Interviewer: The target is a predicted bacterial phosphohydrolase: MRIHVLSDLHLEFGSFDYPKVDADLVVLAGDTHVKLNGAKWAIENIPDVPTLYILGNHEYYGEKLPKLSSKLKELCEGTNIHILENNVFEHKGYRFFGATLWTDMSLHGDPLVGGVEALRMNDYKRIRHSSTYRKLRPIDTQFQHAGTISKMTKFMESGDPANSIIITHHAPSIRSLPHQRRNELISCAYTSHLDDLVEELNPLLWIHGHIHHSQDYNIGKTRILSNPRAYVDSPNTGFEPELVIDLEDELERYRAQ

The starting binder is a nanobody: EVQLVESGGGVVQPGRSLRLSCAASGFSIYYFAMHWVRQAPGKGLEWIGNIFGPFPPEYNPSLKSLVTISRDDSTNTLYLQMNSLRAEDTAIYYCARSFGGSTGPNAGLKYWGKGTLVTVSS

This is the structural model for those sequences.
Amino acid sequence: MRIHVLSDLHLEFGSFDYPKVDADLVVLAGDTHVKLNGAKWAIENIPDVPTLYILGNHEYYGEKLPKLSSKLKELCEGTNIHILENNVFEHKGYRFFGATLWTDMSLHGDPLVGGVEALRMNDYKRIRHSSTYRKLRPIDTQFQHAGTISKMTKFMESGDPANSIIITHHAPSIRSLPHQRRNELISCAYTSHLDDLVEELNPLLWIHGHIHHSQDYNIGKTRILSNPRAYVDSPNTGFEPELVIDLEDELERYRAQ
Amino acid sequence: EVQLVESGGGVVQPGRSLRLSCAASGFSIYYFAMHWVRQAPGKGLEWIGNIFGPFPPEYNPSLKSLVTISRDDSTNTLYLQMNSLRAEDTAIYYCARSFGGSTGPNAGLKYWGKGTLVTVSS
């Protein structure tokens, strides 16, 4: 089974010509576009193969958390685009769990300090809470993060880790950050210290976005992978528009360890 | 290496309060659900409650008014506060860590401390 991996297309800033790729499934690991527009683009532009669509923080700009995910699921009903937000997709003997994830604001210790720094991000200026309509706060995304970890745990308990793939927007480890960014306080809004959790849950593969630098490394038996396009004027992120992962090759690697 | 070490047990008079501690090492207690469980002499295991992430603690409904679970993330330490102790609270008290973020009385508990004995006796 071959998967085409993309993230952070950021179509709000510039078009992307979807390449012809021989794949059984497509992964969009968040920040495809704002609001409903990324899903509309995917319906019109991606071949008739299953496509897993993760919401990034940019999808929520001008929208409400969590209500946007329901709107996207309704839009994509009956299409090849599958919105994953704390839920599962199964295809050709593999299992996929998808969620935005967010962060706990604790990358550098005290989550209160991390949360205050994170208030500078558009996430907490341009996203509303569904039930109260107030601006989103770091505590709200911390609750989303913990809720996702709980549901991810249930997903991993219900099946074989060797055929289980995790897809998030936010990163699972400080190792996804370039070295020069690891000491920046704002990095608490990009990743968390989930290394021990990843090693315990032990999925075959963890795909993420948000950090605009391509990464490919292992935590225990789990391969951590990102392939972000980022902004059209960004420095070279290492983006590979035709990146395909063969899950049978990954399974062979996983079992040999 | 995951290790859990309970302390604070001992002999206490009925009606008194006692605080148990669980020092955790090898992982961050914030990212895993942490549980308290007890076993009275000749009885099965009784789940007391858990704490996970930013969520309020969850408790066994029969014990909720008698116990408080808290933690200190900076010292990686879990606490159980017990009030108005009675003879039937005599038990070995265990702290335990779930698989991942599993909460509730039916959670799979992967790592256990050796326990600390609490004896409520006049």

Where is the site?

Designer: It lies mainly on helical stretches of the target, from Ile139 to Glu157 and Asp196 to Leu201, with neighbouring loops. Numbering is sequential along each chain, not by an antibody scheme. All structures and effects of substitutions here are computed, not measured.

Interviewer: Take Y31M, in the binder's CDR1 loop. Is it correct to say this variant is predicted to outperform the start?

Designer: No, it underperforms. Methionine replaces an aromatic ring with a flexible chain, but neither design is placed reliably on the target, so contacts can't explain the result.

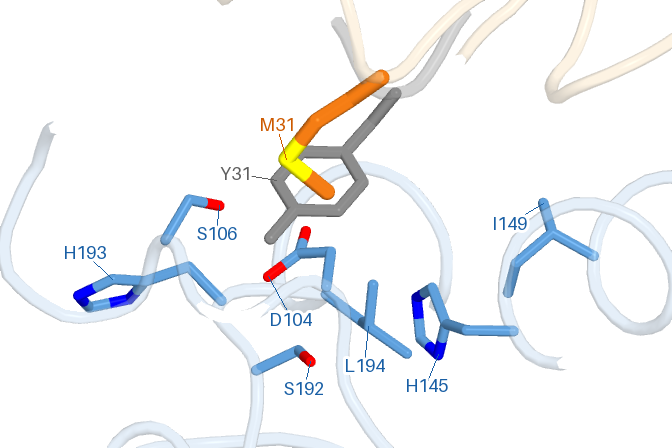
Y31M near target Asp104, His193 and Leu194, with the old side chain gray, the new one orange and target residues blue. Dashes in these pictures mark polar contacts in a single prediction; the discussion ignores those that don't recur across predictions.

Interviewer: Is F32M, next door, expected to be a poorer binder than the start?

Designer: Yes, poorer. The binder's position is uncertain with either residue, and the start remains the current lead.

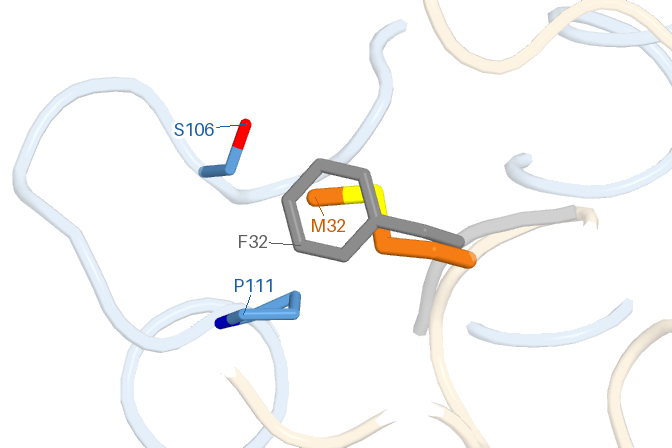
F32M near target Ser106 and Pro111, with the old binder laid onto the new pose.

Interviewer: In CDR2, Phe55 has no dependable contacts to go on. Is predicted binding preserved with F55L?

Designer: Preserved and greatly improved. The binder now takes a definite position, with Leu55 against target Phe143 and Ala146. A smaller hydrophobic side chain may fit this helix face where a rigid ring does not. This variant becomes the current lead.

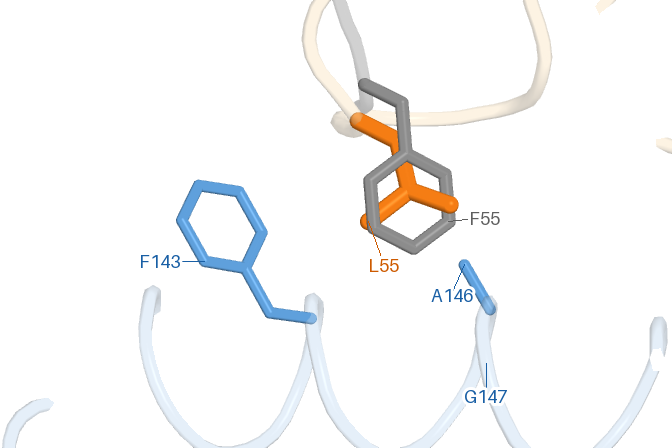
F55L with target Phe143, Ala146 and Gly147.

Interviewer: Binder Pro54 rests against target Gln142, Phe143 and Ala146. Is P54V predicted to bind more tightly than the current lead?

Designer: Yes, more tightly, and it is carried forward. Val54 keeps Gln142 and Phe143 but leaves Ala146, so added contact isn't the explanation. Valine may relax proline's backbone constraint while staying compact and hydrophobic.

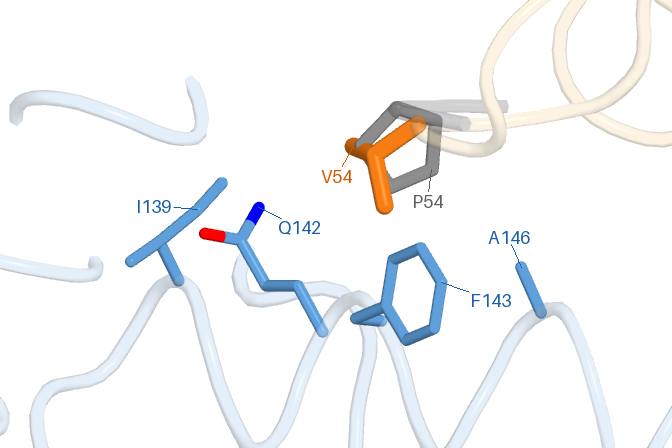
P54V with target Ile139, Gln142, Phe143 and Ala146.

Interviewer: Binder Phe52 touches target Ala146 and Ile149, and Arg97 in CDR3 forms a salt bridge with target Glu200. Do F52Y and R97H together outperform the current lead?

Designer: No, the variant is predicted to underperform badly, and it has no reliable placement. Histidine is shorter than arginine and mostly neutral, so losing the salt bridge is a plausible cause, though the two substitutions aren't separated.

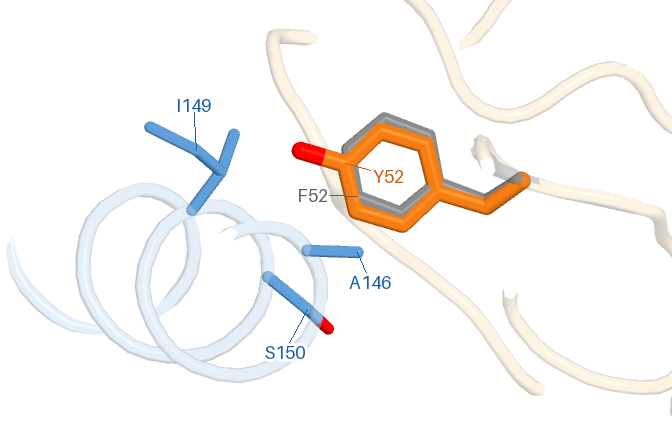
F52Y near target Ala146, Ile149 and Ser150, with the variant laid onto the earlier design's pose.

Interviewer: Pair F52Y with S102D instead, where CDR3's Ser102 only grazes target Thr153 and Glu157. Is that a poorer binder?

Designer: Yes, it is predicted to be poorer. Tyr52 keeps the Ala146 and Ile149 contacts, which casts more suspicion on R97H in the previous pair. Asp102 lies against Thr153 and Glu157 and forms a salt bridge with target Lys154, which also gains a backbone hydrogen bond from binder Thr103. But Asp102 is near Glu157's like charge, and binder Phe32 loses target Leu197. Those costs may outweigh the gains, though neither substitution can be blamed alone.

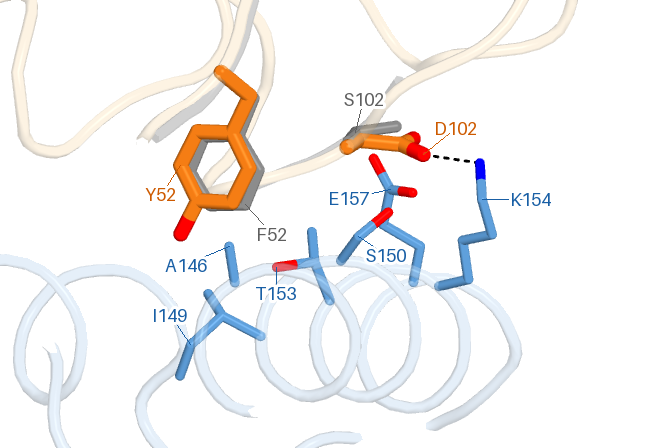
F52Y and S102D with target Ala146, Ile149, Thr153, Lys154 and Glu157.

Interviewer: Is binding preserved when that same serine alone changes, in S102I?

Designer: No, predicted binding is sharply reduced. Ile102 sits against target Thr153 and Glu157, but binder Lys110 loses its salt bridge to target Glu200. A branched hydrophobic residue in this polar spot may shift the loop.

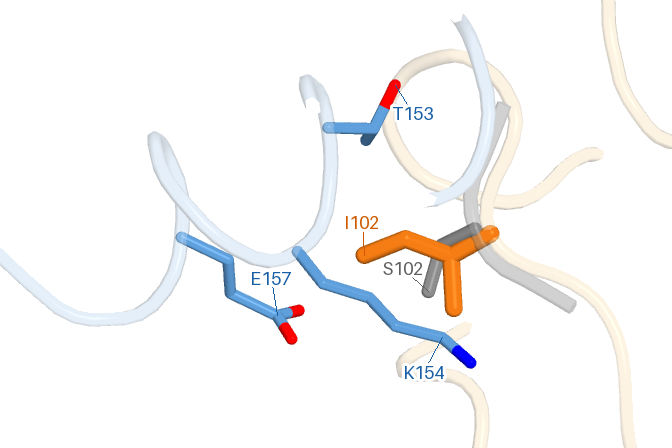
S102I with target Thr153, Lys154 and Glu157.

Interviewer: In the current lead, binder Phe32 lies on target Asp196 and Leu197. Does F32I bind more tightly?

Designer: No, modelled binding is far weaker, and the binder's placement becomes uncertain. Since methionine also did worse, this position seems to need the flat aromatic ring, beyond hydrophobicity alone.

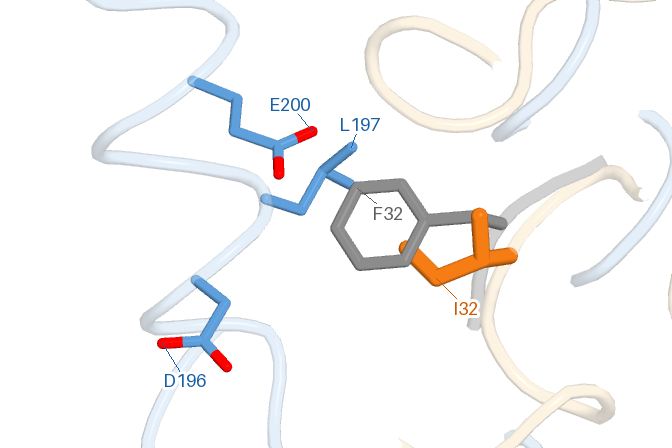
F32I with target Asp196, Leu197 and Glu200.

Interviewer: Back to Ser102 and its light touch on target Thr153 and Glu157. Would S102Y outperform the current lead?

Designer: No, it underperforms in the prediction, although Tyr102 contacts both residues and target Lys154. It costs less than the smaller isoleucine, so size isn't the whole story. Serine's small, neutral, polar side chain may simply suit this charged surface best.

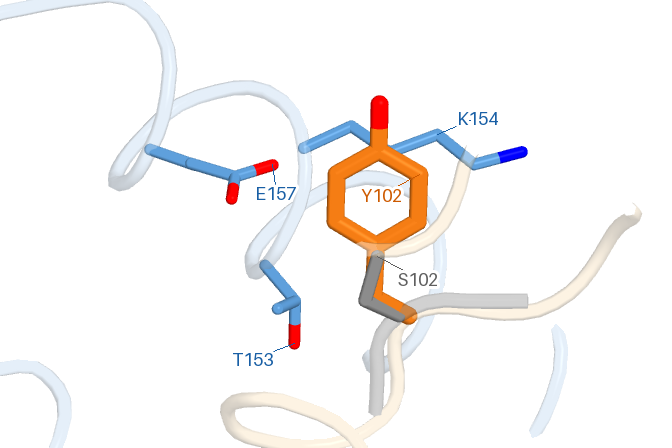
S102Y with target Thr153, Lys154 and Glu157.

Interviewer: Lys110 in CDR3 pairs with target Glu200. Is K110H a poorer binder?

Designer: Yes, it is computed to be poorer. His110 makes no consistent contact with the target, probably because it lacks lysine's reach and dependable positive charge.

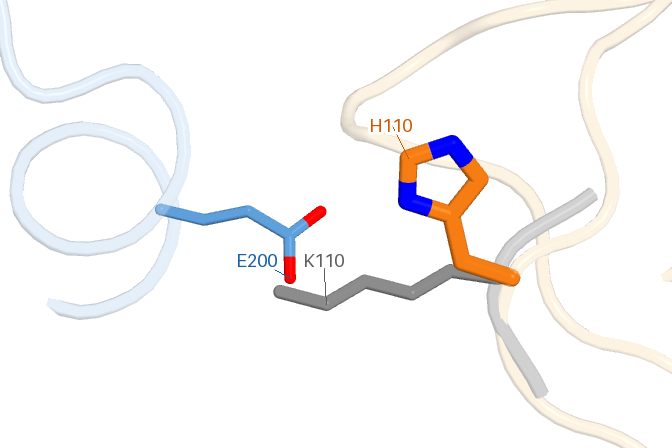
K110H with target Glu200.

Interviewer: Binder Gly100 makes a backbone hydrogen bond to target Glu200, while Ser102 brushes target Thr153 and Glu157. Is binding preserved with G100P and S102P together?

Designer: No, predicted binding falls steeply, and no clear arrangement emerges. Proline has no amide hydrogen to donate and restricts the backbone, so it could break that bond or distort CDR3. Either substitution, or both, could be responsible.

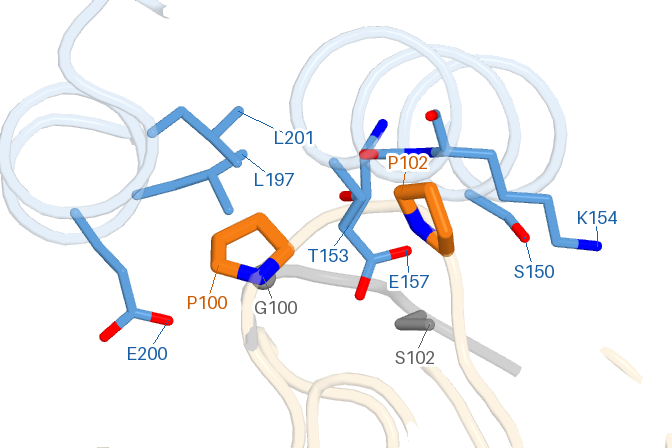
G100P and S102P near target Thr153, Glu157 and Glu200, with the variant laid onto the earlier design's pose.

Interviewer: Between them, Gly101 makes backbone hydrogen bonds to target Ser150 and Thr153. Does G101A bind more tightly?

Designer: Yes, it is predicted to, and it joins the current lead. Ala101 keeps the Thr153 bond, gives up the Ser150 bond and meets target Ile149. Its methyl group likely adds hydrophobic contact and may steady the loop.

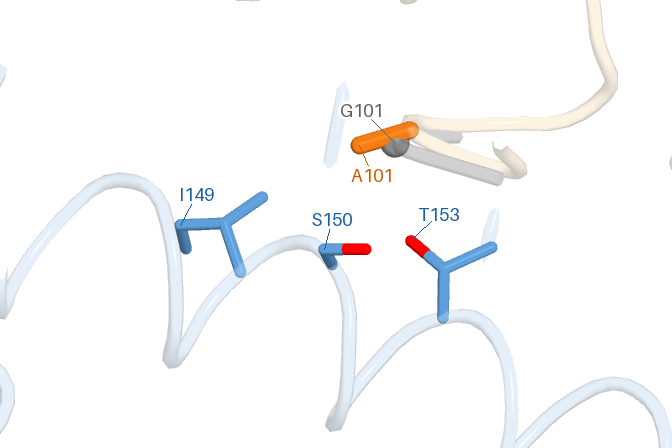
G101A with target Ile149, Ser150 and Thr153.

Interviewer: Phe99 in CDR3 nestles among target Thr153, Glu157, Glu200 and Leu201. Is it correct to expect F99K to outperform the current lead?

Designer: No, it is predicted to do far worse. Despite the nearby acids, Lys99 only skims Glu200, which loses both its hydrogen bond with binder Gly100 and its salt bridge with Lys110. The ring probably fills the space between the helices and positions CDR3 for those interactions.

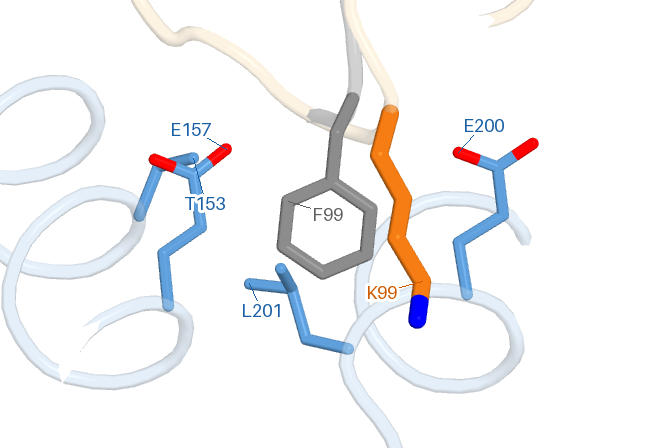
F99K with target Thr153, Glu157, Glu200 and Leu201.

Interviewer: Binder Val54 contacts target Gln142 and Phe143. Is V54F a poorer binder?

Designer: Yes, poorer as modelled. Phe54 keeps both and also reaches target Pro111 and Ile139, so the contacts don't explain the loss. The ring may be awkward to accommodate.

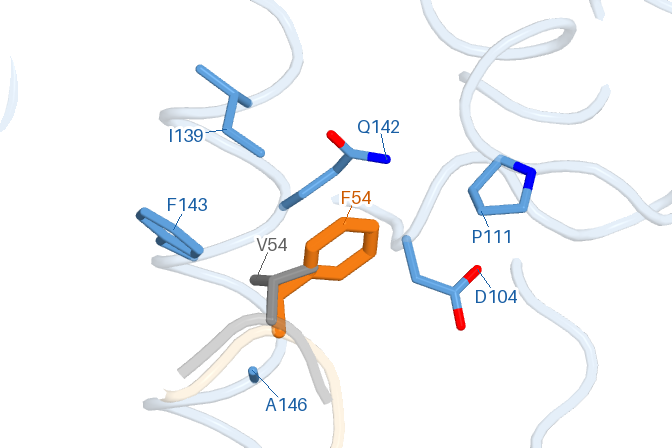
V54F with target Pro111, Ile139, Gln142 and Phe143.

Interviewer: In CDR3, Ser98 scarcely reaches target Glu200, and Gly108 scarcely reaches target Glu157. Is binding preserved with S98A and G108R together?

Designer: Preserved and improved in the prediction, so both are carried forward. Each contact stays marginal, while binder Ala101 gains contact with target Ser150. The loop may settle differently, or arginine may complement the acidic surroundings, though it forms no salt bridge. Neither substitution can take sole credit.

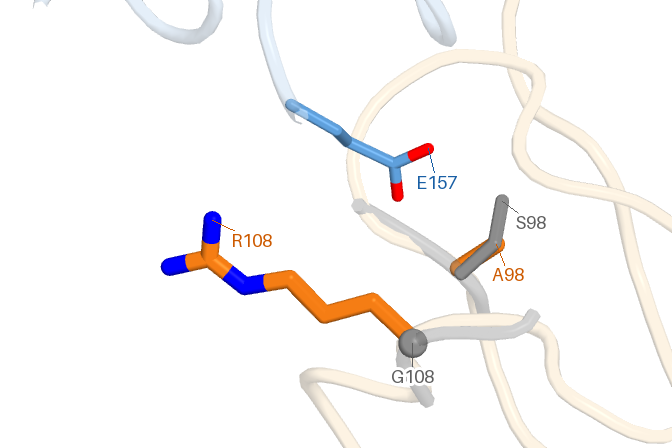
S98A and G108R with target Glu157.

Interviewer: Ala101 now touches target Ile149 and Ser150 and keeps its backbone bond to Thr153. Does A101H bind more tightly?

Designer: No, expected binding is much weaker, with no trustworthy placement. Glycine fits and alanine does better, so there is probably room for a methyl group but not a ring.

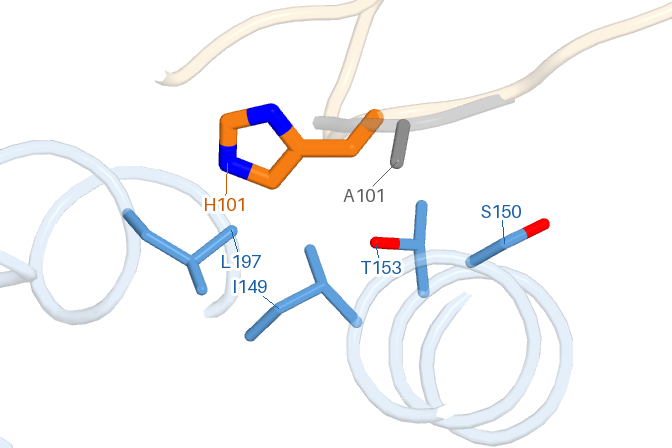
A101H with target Ile149, Ser150, Thr153 and Leu197.

Interviewer: Tyr30 in CDR1 leans on target Asp104. Does Y30F outperform the current lead?

Designer: No, predicted performance is on par. Phe30 makes the same contact, suggesting the hydroxyl contributes little. The current lead keeps Tyr30.

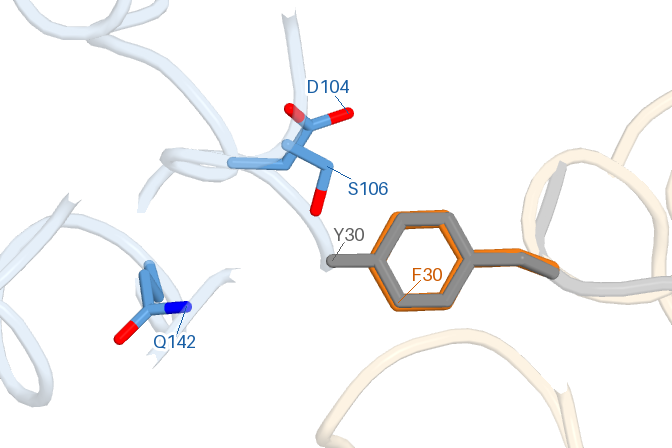
Y30F with target Asp104, Ser106 and Gln142.

Interviewer: Which design is best overall?

Designer: The one carrying P54V, F55L, S98A, G101A and G108R. It is predicted to bind far better than the start, with a confidently modelled interface. Its sequence is: EVQLVESGGGVVQPGRSLRLSCAASGFSIYYFAMHWVRQAPGKGLEWIGNIFGVLPPEYNPSLKSLVTISRDDSTNTLYLQMNSLRAEDTAIYYCARAFGASTGPNARLKYWGKGTLVTVSS

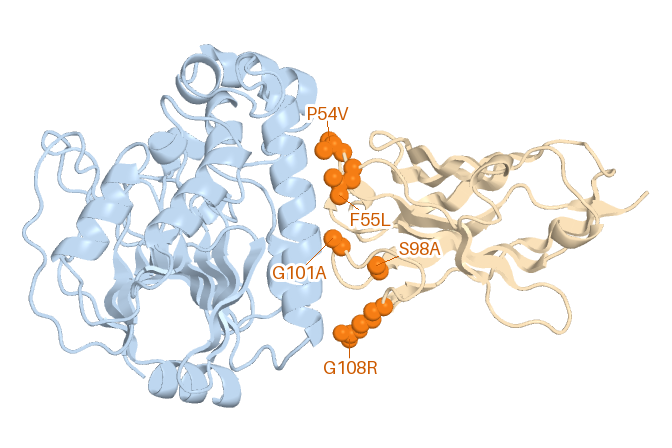
The whole final complex, with the target pale blue, the binder pale orange and side chains that differ from the start as orange spheres.

Interviewer: So what does this target want from a binder?

Designer: The predictions favor hydrophobic side chains of fitting size along the target helix from Gln142 to Thr153: binder Phe52, compact Val54 and Leu55, and tiny Ala101. They favor aromatic rings at binder positions 32 and 99, against target Leu197 and Leu201 respectively. Binder Tyr31 covers target His193 and Leu194, and position 30 accepts tyrosine or phenylalanine.

Target Glu200 is the polar anchor, taking salt bridges from binder Arg97 and Lys110 and a backbone hydrogen bond from Gly100. Long, positive side chains are therefore favored at 97 and 110, and glycine at 100. Serine is preferred at 102, where it hydrogen bonds to target Glu157 in the final design.

The predictions disfavor aromatic rings at 54, 55 and 101, losing the rings at 32 and 99, paired prolines at 100 and 102, and extra local contact that comes at the expense of the bonds to Glu200.